# Residue replacements in a minibinder against a Prevotella NUMOD4 protein

The target was a NUMOD4 domain-containing protein from Prevotella.

Target sequence: MEEKKIIAYKGFDKDDWVDVKGYEGLYKVSSKGFVFSLARKVCSGRSYGVREIGGTILKRRVDKDGYLCVSLCKDGKRKTHRIHRLVANNFLDNPNNYNIVNHKDECKTNNSVENLEWCTVDYNNHYGKGYNRNYKQKAVIMLSMDMIIIETFDSISRAAFFVNGNRNTISKHCCSKSARPYKGYLWRF

Starting binder sequence: SAEARLDRQIGYLAELRALADELGVDLSQEAMRDIGQAMNSMTPEELREYVAAVKEEIRRLANQ

The predicted pose of the binder on its target:
Amino acid sequence: MEEKKIIAYKGFDKDDWVDVKGYEGLYKVSSKGFVFSLARKVCSGRSYGVREIGGTILKRRVDKDGYLCVSLCKDGKRKTHRIHRLVANNFLDNPNNYNIVNHKDECKTNNSVENLEWCTVDYNNHYGKGYNRNYKQKAVIMLSMDMIIIETFDSISRAAFFVNGNRNTISKHCCSKSARPYKGYLWRF
Amino acid sequence: SAEARLDRQIGYLAELRALADELGVDLSQEAMRDIGQAMNSMTPEELREYVAAVKEEIRRLANQ
Repeated sequence: MEEKKIIAYKGFDKDDWVDVKGYEGLYKVSSKGFVFSLARKVCSGRSYGVREIGGTILKRRVDKDGYLCVSLCKDGKRKTHRIHRLVANNFLDNPNNYNIVNHKDECKTNNSVENLEWCTVDYNNHYGKGYNRNYKQKAVIMLSMDMIIIETFDSISRAAFFVNGNRNTISKHCCSKSARPYKGYLWRF
Repeated sequence: SAEARLDRQIGYLAELRALADELGVDLSQEAMRDIGQAMNSMTPEELREYVAAVKEEIRRLANQ
């Protein structure tokens, strides 16, 4: 019997899918940052039990640093992977052997391949401050609680400076379209 | 709704930024703030007319 193909689920059949390197036959990753657990049979730990697992999109979690992650199992061992690194490792060439994956729009949960690039630590630390002339900074809009535009900023860094706040917090609020205020304002990209 | 109104405003601000970038016109943070604030009180029809006028001003500045 032929192995099941990745099943269409609300537009997932339109994504590019590849085997996760090191997890061939177990997991696939999409160019949009979704992870599919392939359907397979496993022993349940009972002498007669064989179960089918997988055939589903994995639930993604946010780690303590704001990155989306998933846990992958192979040979009885579970390992947590950050999704942006999974996408970059499986879809982007890395000829210079860089170690860091940067989010071009500064949104840690936007793991579409077009939003990712391999880079150095120094590049990543200075990103979004106008140092990199090859990429446009993402505008940030500051709103009242009634969703009235109060101010616009050319970058998250400028917004954070204006309110004497944290860049990562503003980014999280923009990405999630948070209804909760930060520094007394709502934030949108 | 308030979200639908805001989504329209955000979309138009992005169009204005894209046009200015394409034409090499530098819009100040103050100009973008003023444009965004003006949009808050506009109906969808008024907003379309306003954005068209701002686009024409951007094109005029590009020709100076």

All structures and outcomes here were computed, so the comparisons reflect predicted interfaces rather than measured affinities.

## Variant 1: L6E, D21E and Q37F

Together, L6E, D21E and Q37F sharply decreased predicted affinity relative to the starting design. Originally, binder Leu6 rested against target Leu143, Met147 and Ile149, binder Asp21 formed a salt bridge with target Lys136, and binder Gln37 hydrogen-bonded to the backbone of target Ile150. The variant could not be placed reliably. Putting a carboxylate into a hydrophobic patch was a plausible cause, although that replacement was not tested alone.

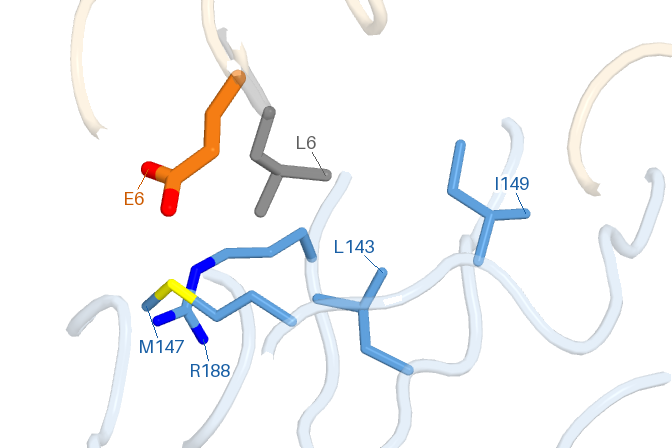
L6E overlaid on the earlier pose near target Leu143, Met147, Ile149 and Arg188, with the old side chain gray, the new one orange and target residues blue. In every panel, a dashed line is a polar contact in that particular model; the description keeps to bonds found in a majority of the models.

## Variant 2: R33F

With R33F, computed binding went down steeply. Arg33, on the binder's second helix, had lain against target Glu151 and formed a salt bridge with it. Phenylalanine offered bulk but no charge to pair with that carboxylate, which may explain why no dependable binding arrangement emerged.

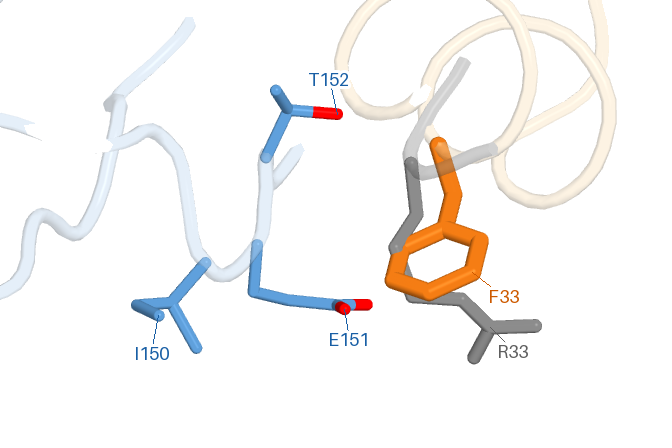
R33F beside target Ile150, Glu151 and Thr152.

## Variant 3: R33D

The R33D variant was expected to be a much weaker binder than the starting design. Its position on the target was uncertain. Aspartate would remove the salt bridge and bring a negative charge near target Glu151. Since uncharged phenylalanine also fared badly, the loss of arginine seemed a better common explanation than repulsion alone.

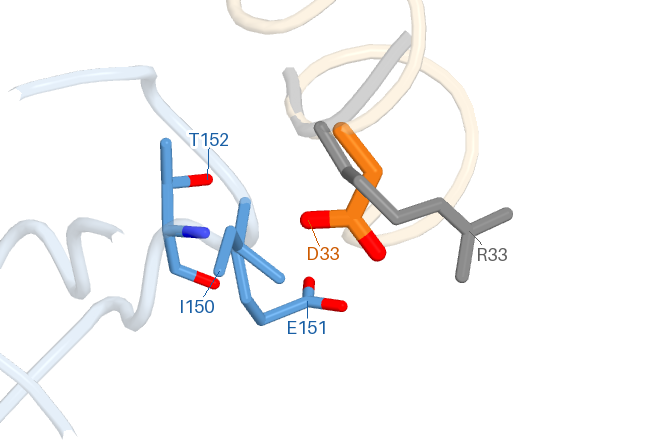
R33D superimposed on the earlier pose, with target Ile150, Glu151 and Thr152.

## Variant 4: A2K

A2K left predicted affinity essentially unchanged and was not kept. Near the beginning of the binder's first helix, Ala2 had only grazed target Met147. Lysine reached target Asp146 to form a salt bridge, and binder Gln29 gained contact with target Thr152. An ion pair at a helix end may barely repay the cost of shedding water and ordering a flexible side chain.

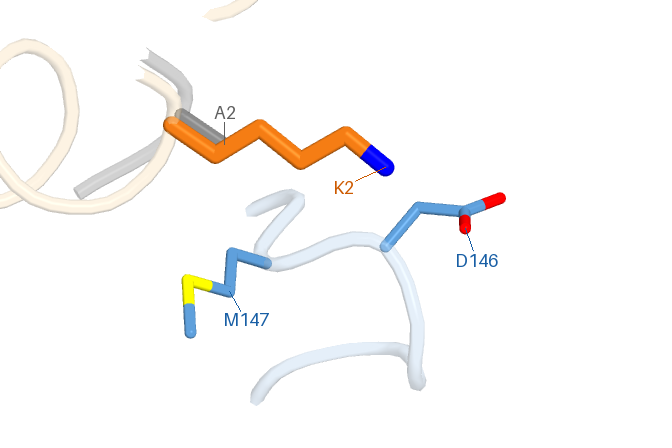
A2K with target Asp146 and Met147.

## Variant 5: R17T

R17T made the design far less likely to bind, by the model. Binder Arg17 had extended from the first helix to target Ala139, and with threonine there was no convincing complex. The shorter side chain probably could not span that distance, and its beta branching may also have suited the helix poorly.

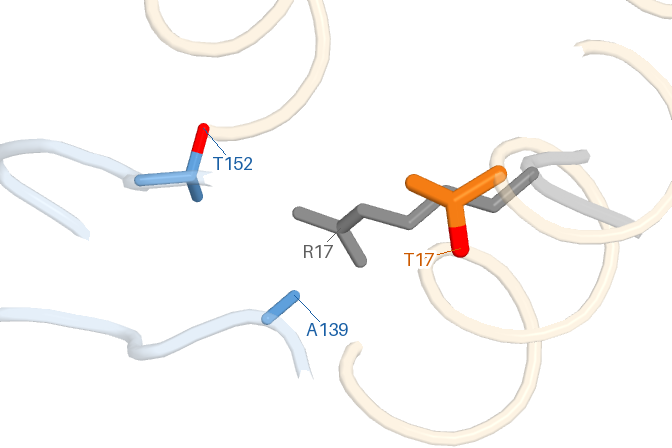
R17T near target Ala139 and Thr152.

## Variant 6: L6F

Carrying L6F alone, the binder was predicted to bind much more weakly. Leucine had fitted against target Leu143, Met147 and Ile149, whereas the phenylalanine variant had no well-defined placement. Hydrophobicity was apparently not enough: a large, rigid ring may have crowded this patch and held the first helix away.

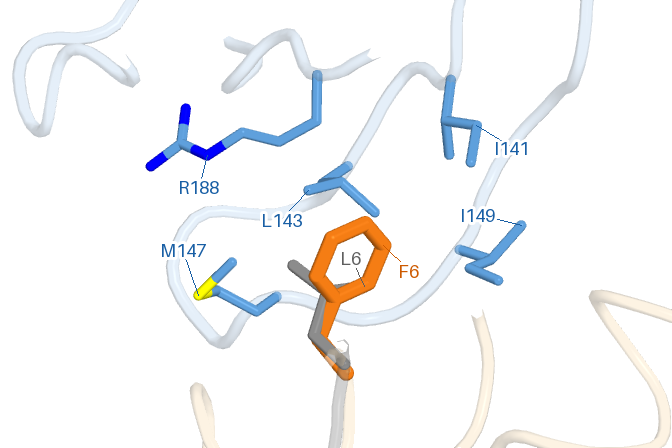
L6F among target Ile141, Leu143, Met147, Ile149 and Arg188.

## Variant 7: M32W

Predicted affinity increased with M32W, and this became the best design so far. On the binder's second helix, Met32 had only brushed target Thr152, and tryptophan made similarly faint contact with target Thr152 and Asp154. Meanwhile, binder Arg17 gained a hydrogen bond to Thr152. The ring's own contacts explained little, so it may have acted indirectly by helping position nearby side chains.

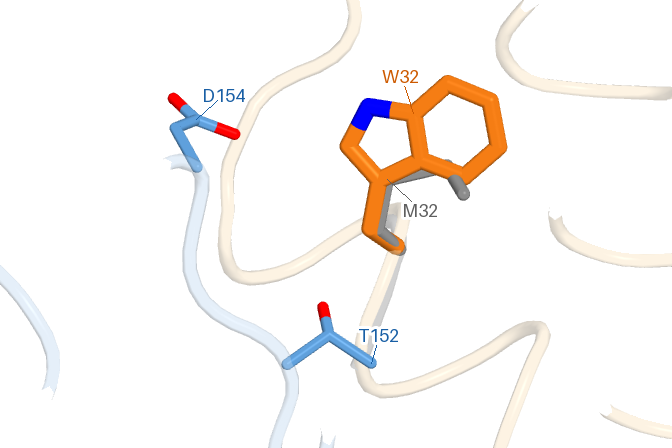
M32W alongside target Thr152 and Asp154.

## Variant 8: Q37R

Adding Q37R to the M32W design left computed binding about level, so glutamine stayed. Both side chains at binder position 37 hydrogen-bonded to the backbone of target Ile150, an interaction that needs no charge. Arginine thus added no new contact, and binder Arg33 lost its salt bridge to target Glu151. That loss carried no clear penalty, suggesting that Arg33 contributed more than an ion pair.

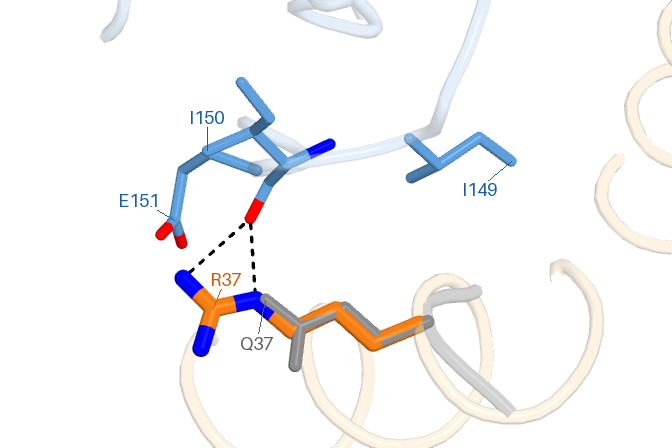
Q37R next to target Ile149, Ile150 and Glu151.

## Variant 9: L6V, D26R and Q29E

The combination of L6V, D26R and Q29E was predicted to bind more tightly than the M32W design. All three replacements joined M32W in the best design so far.

Binder Gln29 had hydrogen-bonded to target Glu151 and leaned on target Phe153. Glutamate instead lay against target Asp154 and Arg158, making a hydrogen bond to the former's backbone and a salt bridge with the latter. These plausibly outweighed the nearby negative charge of Asp154.

Binder Val6 kept leucine's contacts with target Leu143 and Met147, while Arg26, in the binder's loop, only skimmed target Asp154. Elsewhere, binder Ala2 settled against target Met147, and binder Arg33 gained a backbone hydrogen bond to target Thr152 as binder Arg17 lost its bond to that residue. Q29E changed the contacts most visibly, but no variant isolated its contribution.

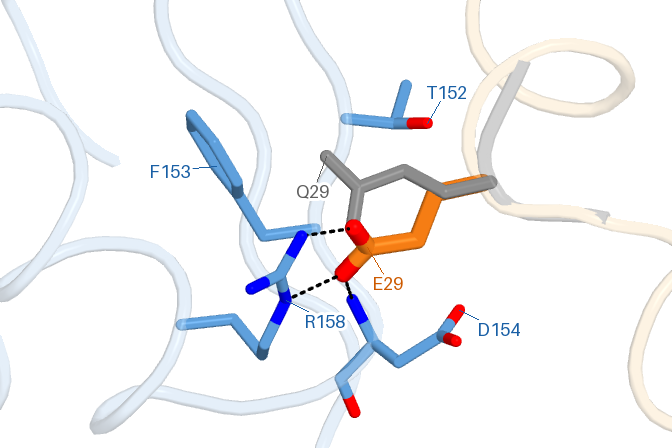
Q29E with the old binder overlaid on the new pose, showing target Thr152, Phe153, Asp154 and Arg158.

## Variant 10: R17N

R17N sent computed binding far below that of the best design so far. There, binder Arg17 both touched target Ala139 and formed a salt bridge with target Asp154. Asparagine held no lasting contact, and the binder shifted. Its Glu29 stopped resting against target Arg158, although its Glu3 gained a salt bridge with target Arg188. Like threonine, asparagine probably lacked the reach and charge for this position.

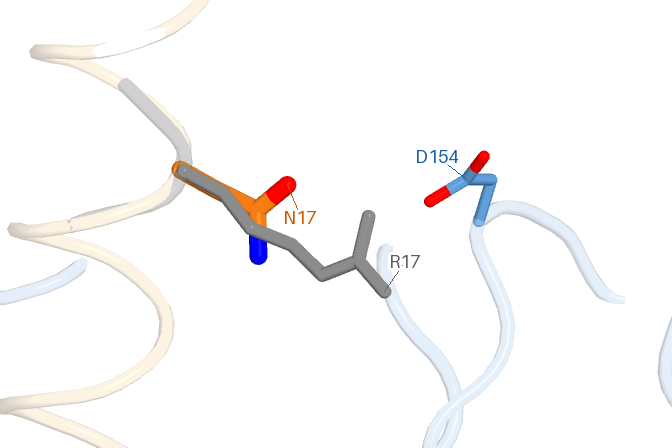
R17N and target Asp154, with the old binder superimposed on the new pose.

## Variant 11: N40F

A large decrease in predicted affinity followed N40F. Asn40, on the binder's second helix, had nestled against target Ile148 and Ile149 while hydrogen-bonding to the Ile149 backbone. Phenylalanine kept only the Ile148 contact, and binder Gln9, Glu29 and Arg33 each lost an interaction too. Despite the greasy neighbours, this site seemed to need a polar group for the exposed target backbone, which a phenyl ring cannot supply.

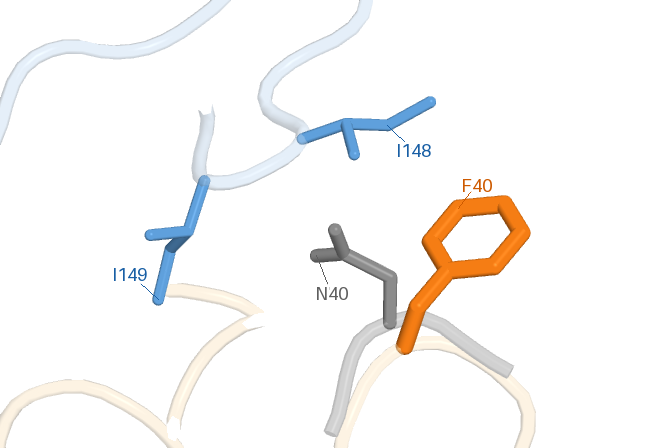
N40F beside target Ile148 and Ile149.

## Variant 12: E22Q, V25Q and R33Y

With E22Q, V25Q and R33Y, the design was expected to be a far weaker binder. Binder positions 22 and 25 had no persistent target contact before or after. Binder Tyr33 still lay against target Glu151, but lacked arginine's salt bridge and its backbone hydrogen bond to target Thr152.

The binder moved, and its Glu29 lost contacts with target Asp154 and Arg158, while its Gln37 gained a hydrogen bond to the backbone of target Ile149. Earlier results made R33Y the leading suspect, though the other replacements could have disturbed the binder's fold.

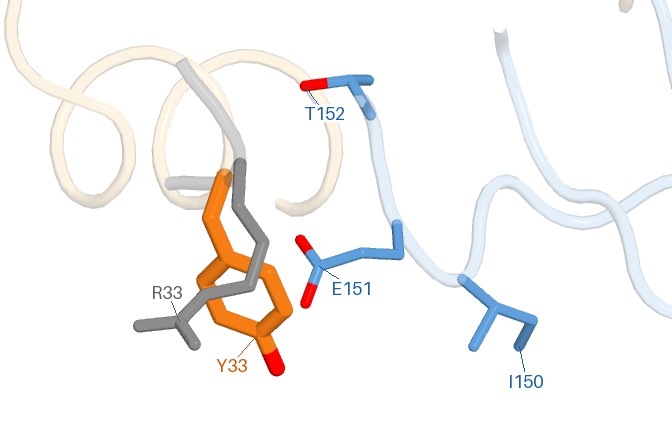
R33Y with target Ile150, Glu151 and Thr152.

## Variant 13: R17M, D21L and N40Y

By the model, combining R17M, D21L and N40Y made binding much less likely. No trustworthy complex was obtained. Binder Asp21 had no regular target partner by this stage, so the other replacements were likelier causes. Methionine could not reproduce the salt bridge from binder Arg17 to target Asp154, and tyrosine was probably too bulky to mimic binder Asn40 at the backbone of target Ile149.

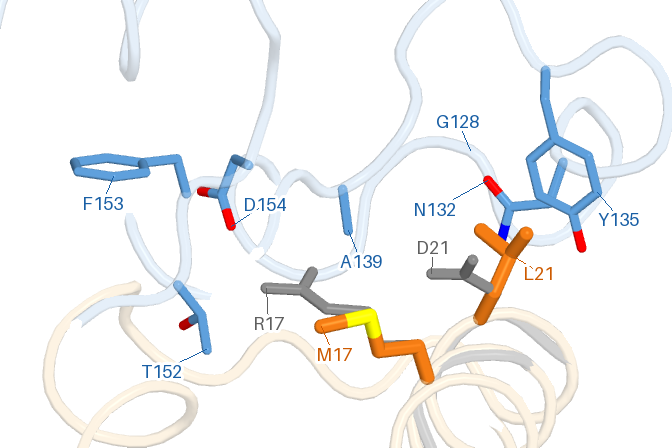
R17M and D21L overlaid on the earlier pose, with target residues including Tyr135, Ala139, Thr152 and Asp154.

## Variant 14: D21R, G24F and E29D

Computed binding went down with D21R, G24F and E29D. Binder Arg21 reached target Asn134, while Phe24 in the binder's loop found no stable partner on the target. Binder Asp29 retained the salt bridge to target Arg158 but lost glutamate's close packing and its hydrogen bond to the backbone of target Asp154.

Binder Arg17 traded its salt bridge with target Asp154 for a hydrogen bond to target Thr152, and binder Arg33 lost its backbone bond to Thr152. New salt bridges from binder Glu3 and Asp7 to target Arg188 and Lys177, respectively, did not compensate. Aspartate may have been a methylene too short, though its effect was not isolated.

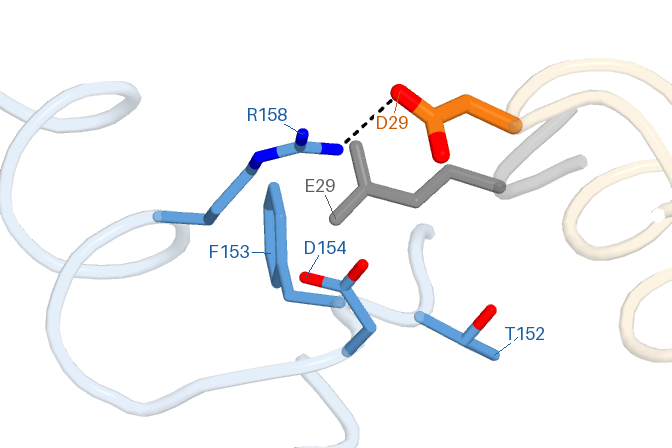
E29D near target Thr152, Phe153, Asp154 and Arg158.

## Variant 15: D7P, Q9E and W32F

The variant bearing D7P, Q9E and W32F was predicted to bind far more weakly. Previously, binder Gln9 had rested on target Ile149, while binder Asp7 grazed target Lys177 and binder Trp32 grazed target Thr152 and Asp154. The new arrangement was too uncertain to interpret. Proline could have disrupted the first helix, glutamate could have suited the nonpolar Ile149 poorly, or phenylalanine could have forfeited tryptophan's benefit.

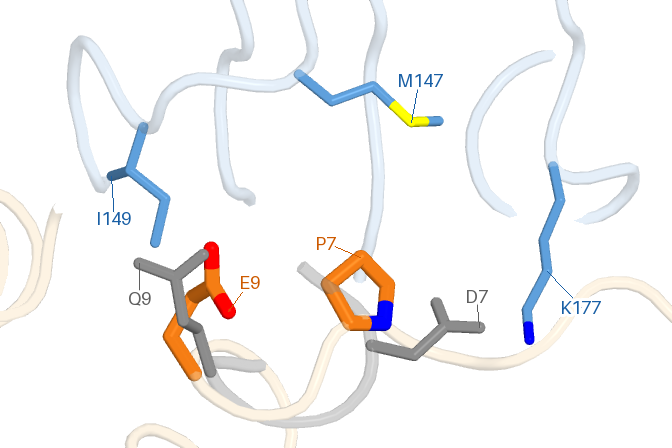
Q9E and D7P superimposed on the earlier pose, with target Met147, Ile149 and Lys177.

## The final design

Variant 9 was the best overall, carrying L6V, D26R, Q29E and M32W. It had a confidently modelled interface and was expected to be a much stronger binder than the starting design.

Final binder sequence: SAEARVDRQIGYLAELRALADELGVRLSEEAWRDIGQAMNSMTPEELREYVAAVKEEIRRLANQ

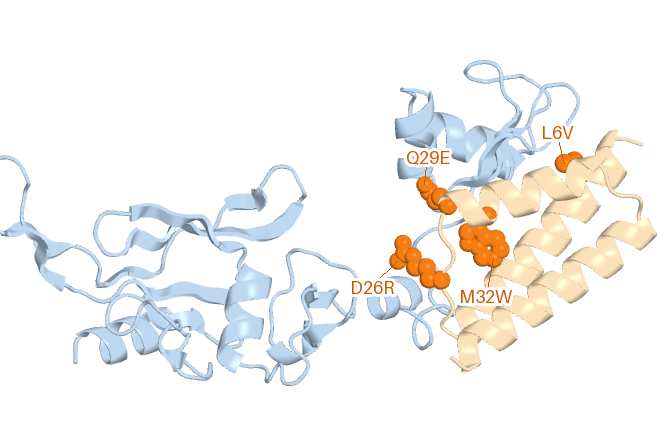
The whole final complex, with the target pale blue, the binder pale orange and side chains that differ from the start as orange spheres.

## What this target wants from a binder

On the first helix, the predictions favored a modest aliphatic side chain, valine or leucine, at binder position 6 against target Leu143 and Met147. Binder Gln9 covered target Ile149, and binder Ile10, which was never varied, covered target Ile141 and Arg188. Position 17 favored a long, positive arginine that could reach target Ala139 and Asp154.

On the second helix, they favored polar partners for the target's backbone and charges: Glu29 for target Asp154 and Arg158, Arg33 for target Glu151 and Thr152, glutamine or arginine at 37 for target Ile150, and Asn40 for target Ile149. Tryptophan at binder position 32 helped as a single replacement despite little direct contact, whereas support for Glu29 came only from combined replacements.

The predictions argued against aromatic rings at binder positions 6, 33 and 40, short neutral residues at 17, and an acid at 33. Less directly, they also discouraged an acid at 6, a shorter acid at 29 and proline within the first helix. Extra salt bridges near the binder's N-terminus brought no evident gain in computed binding.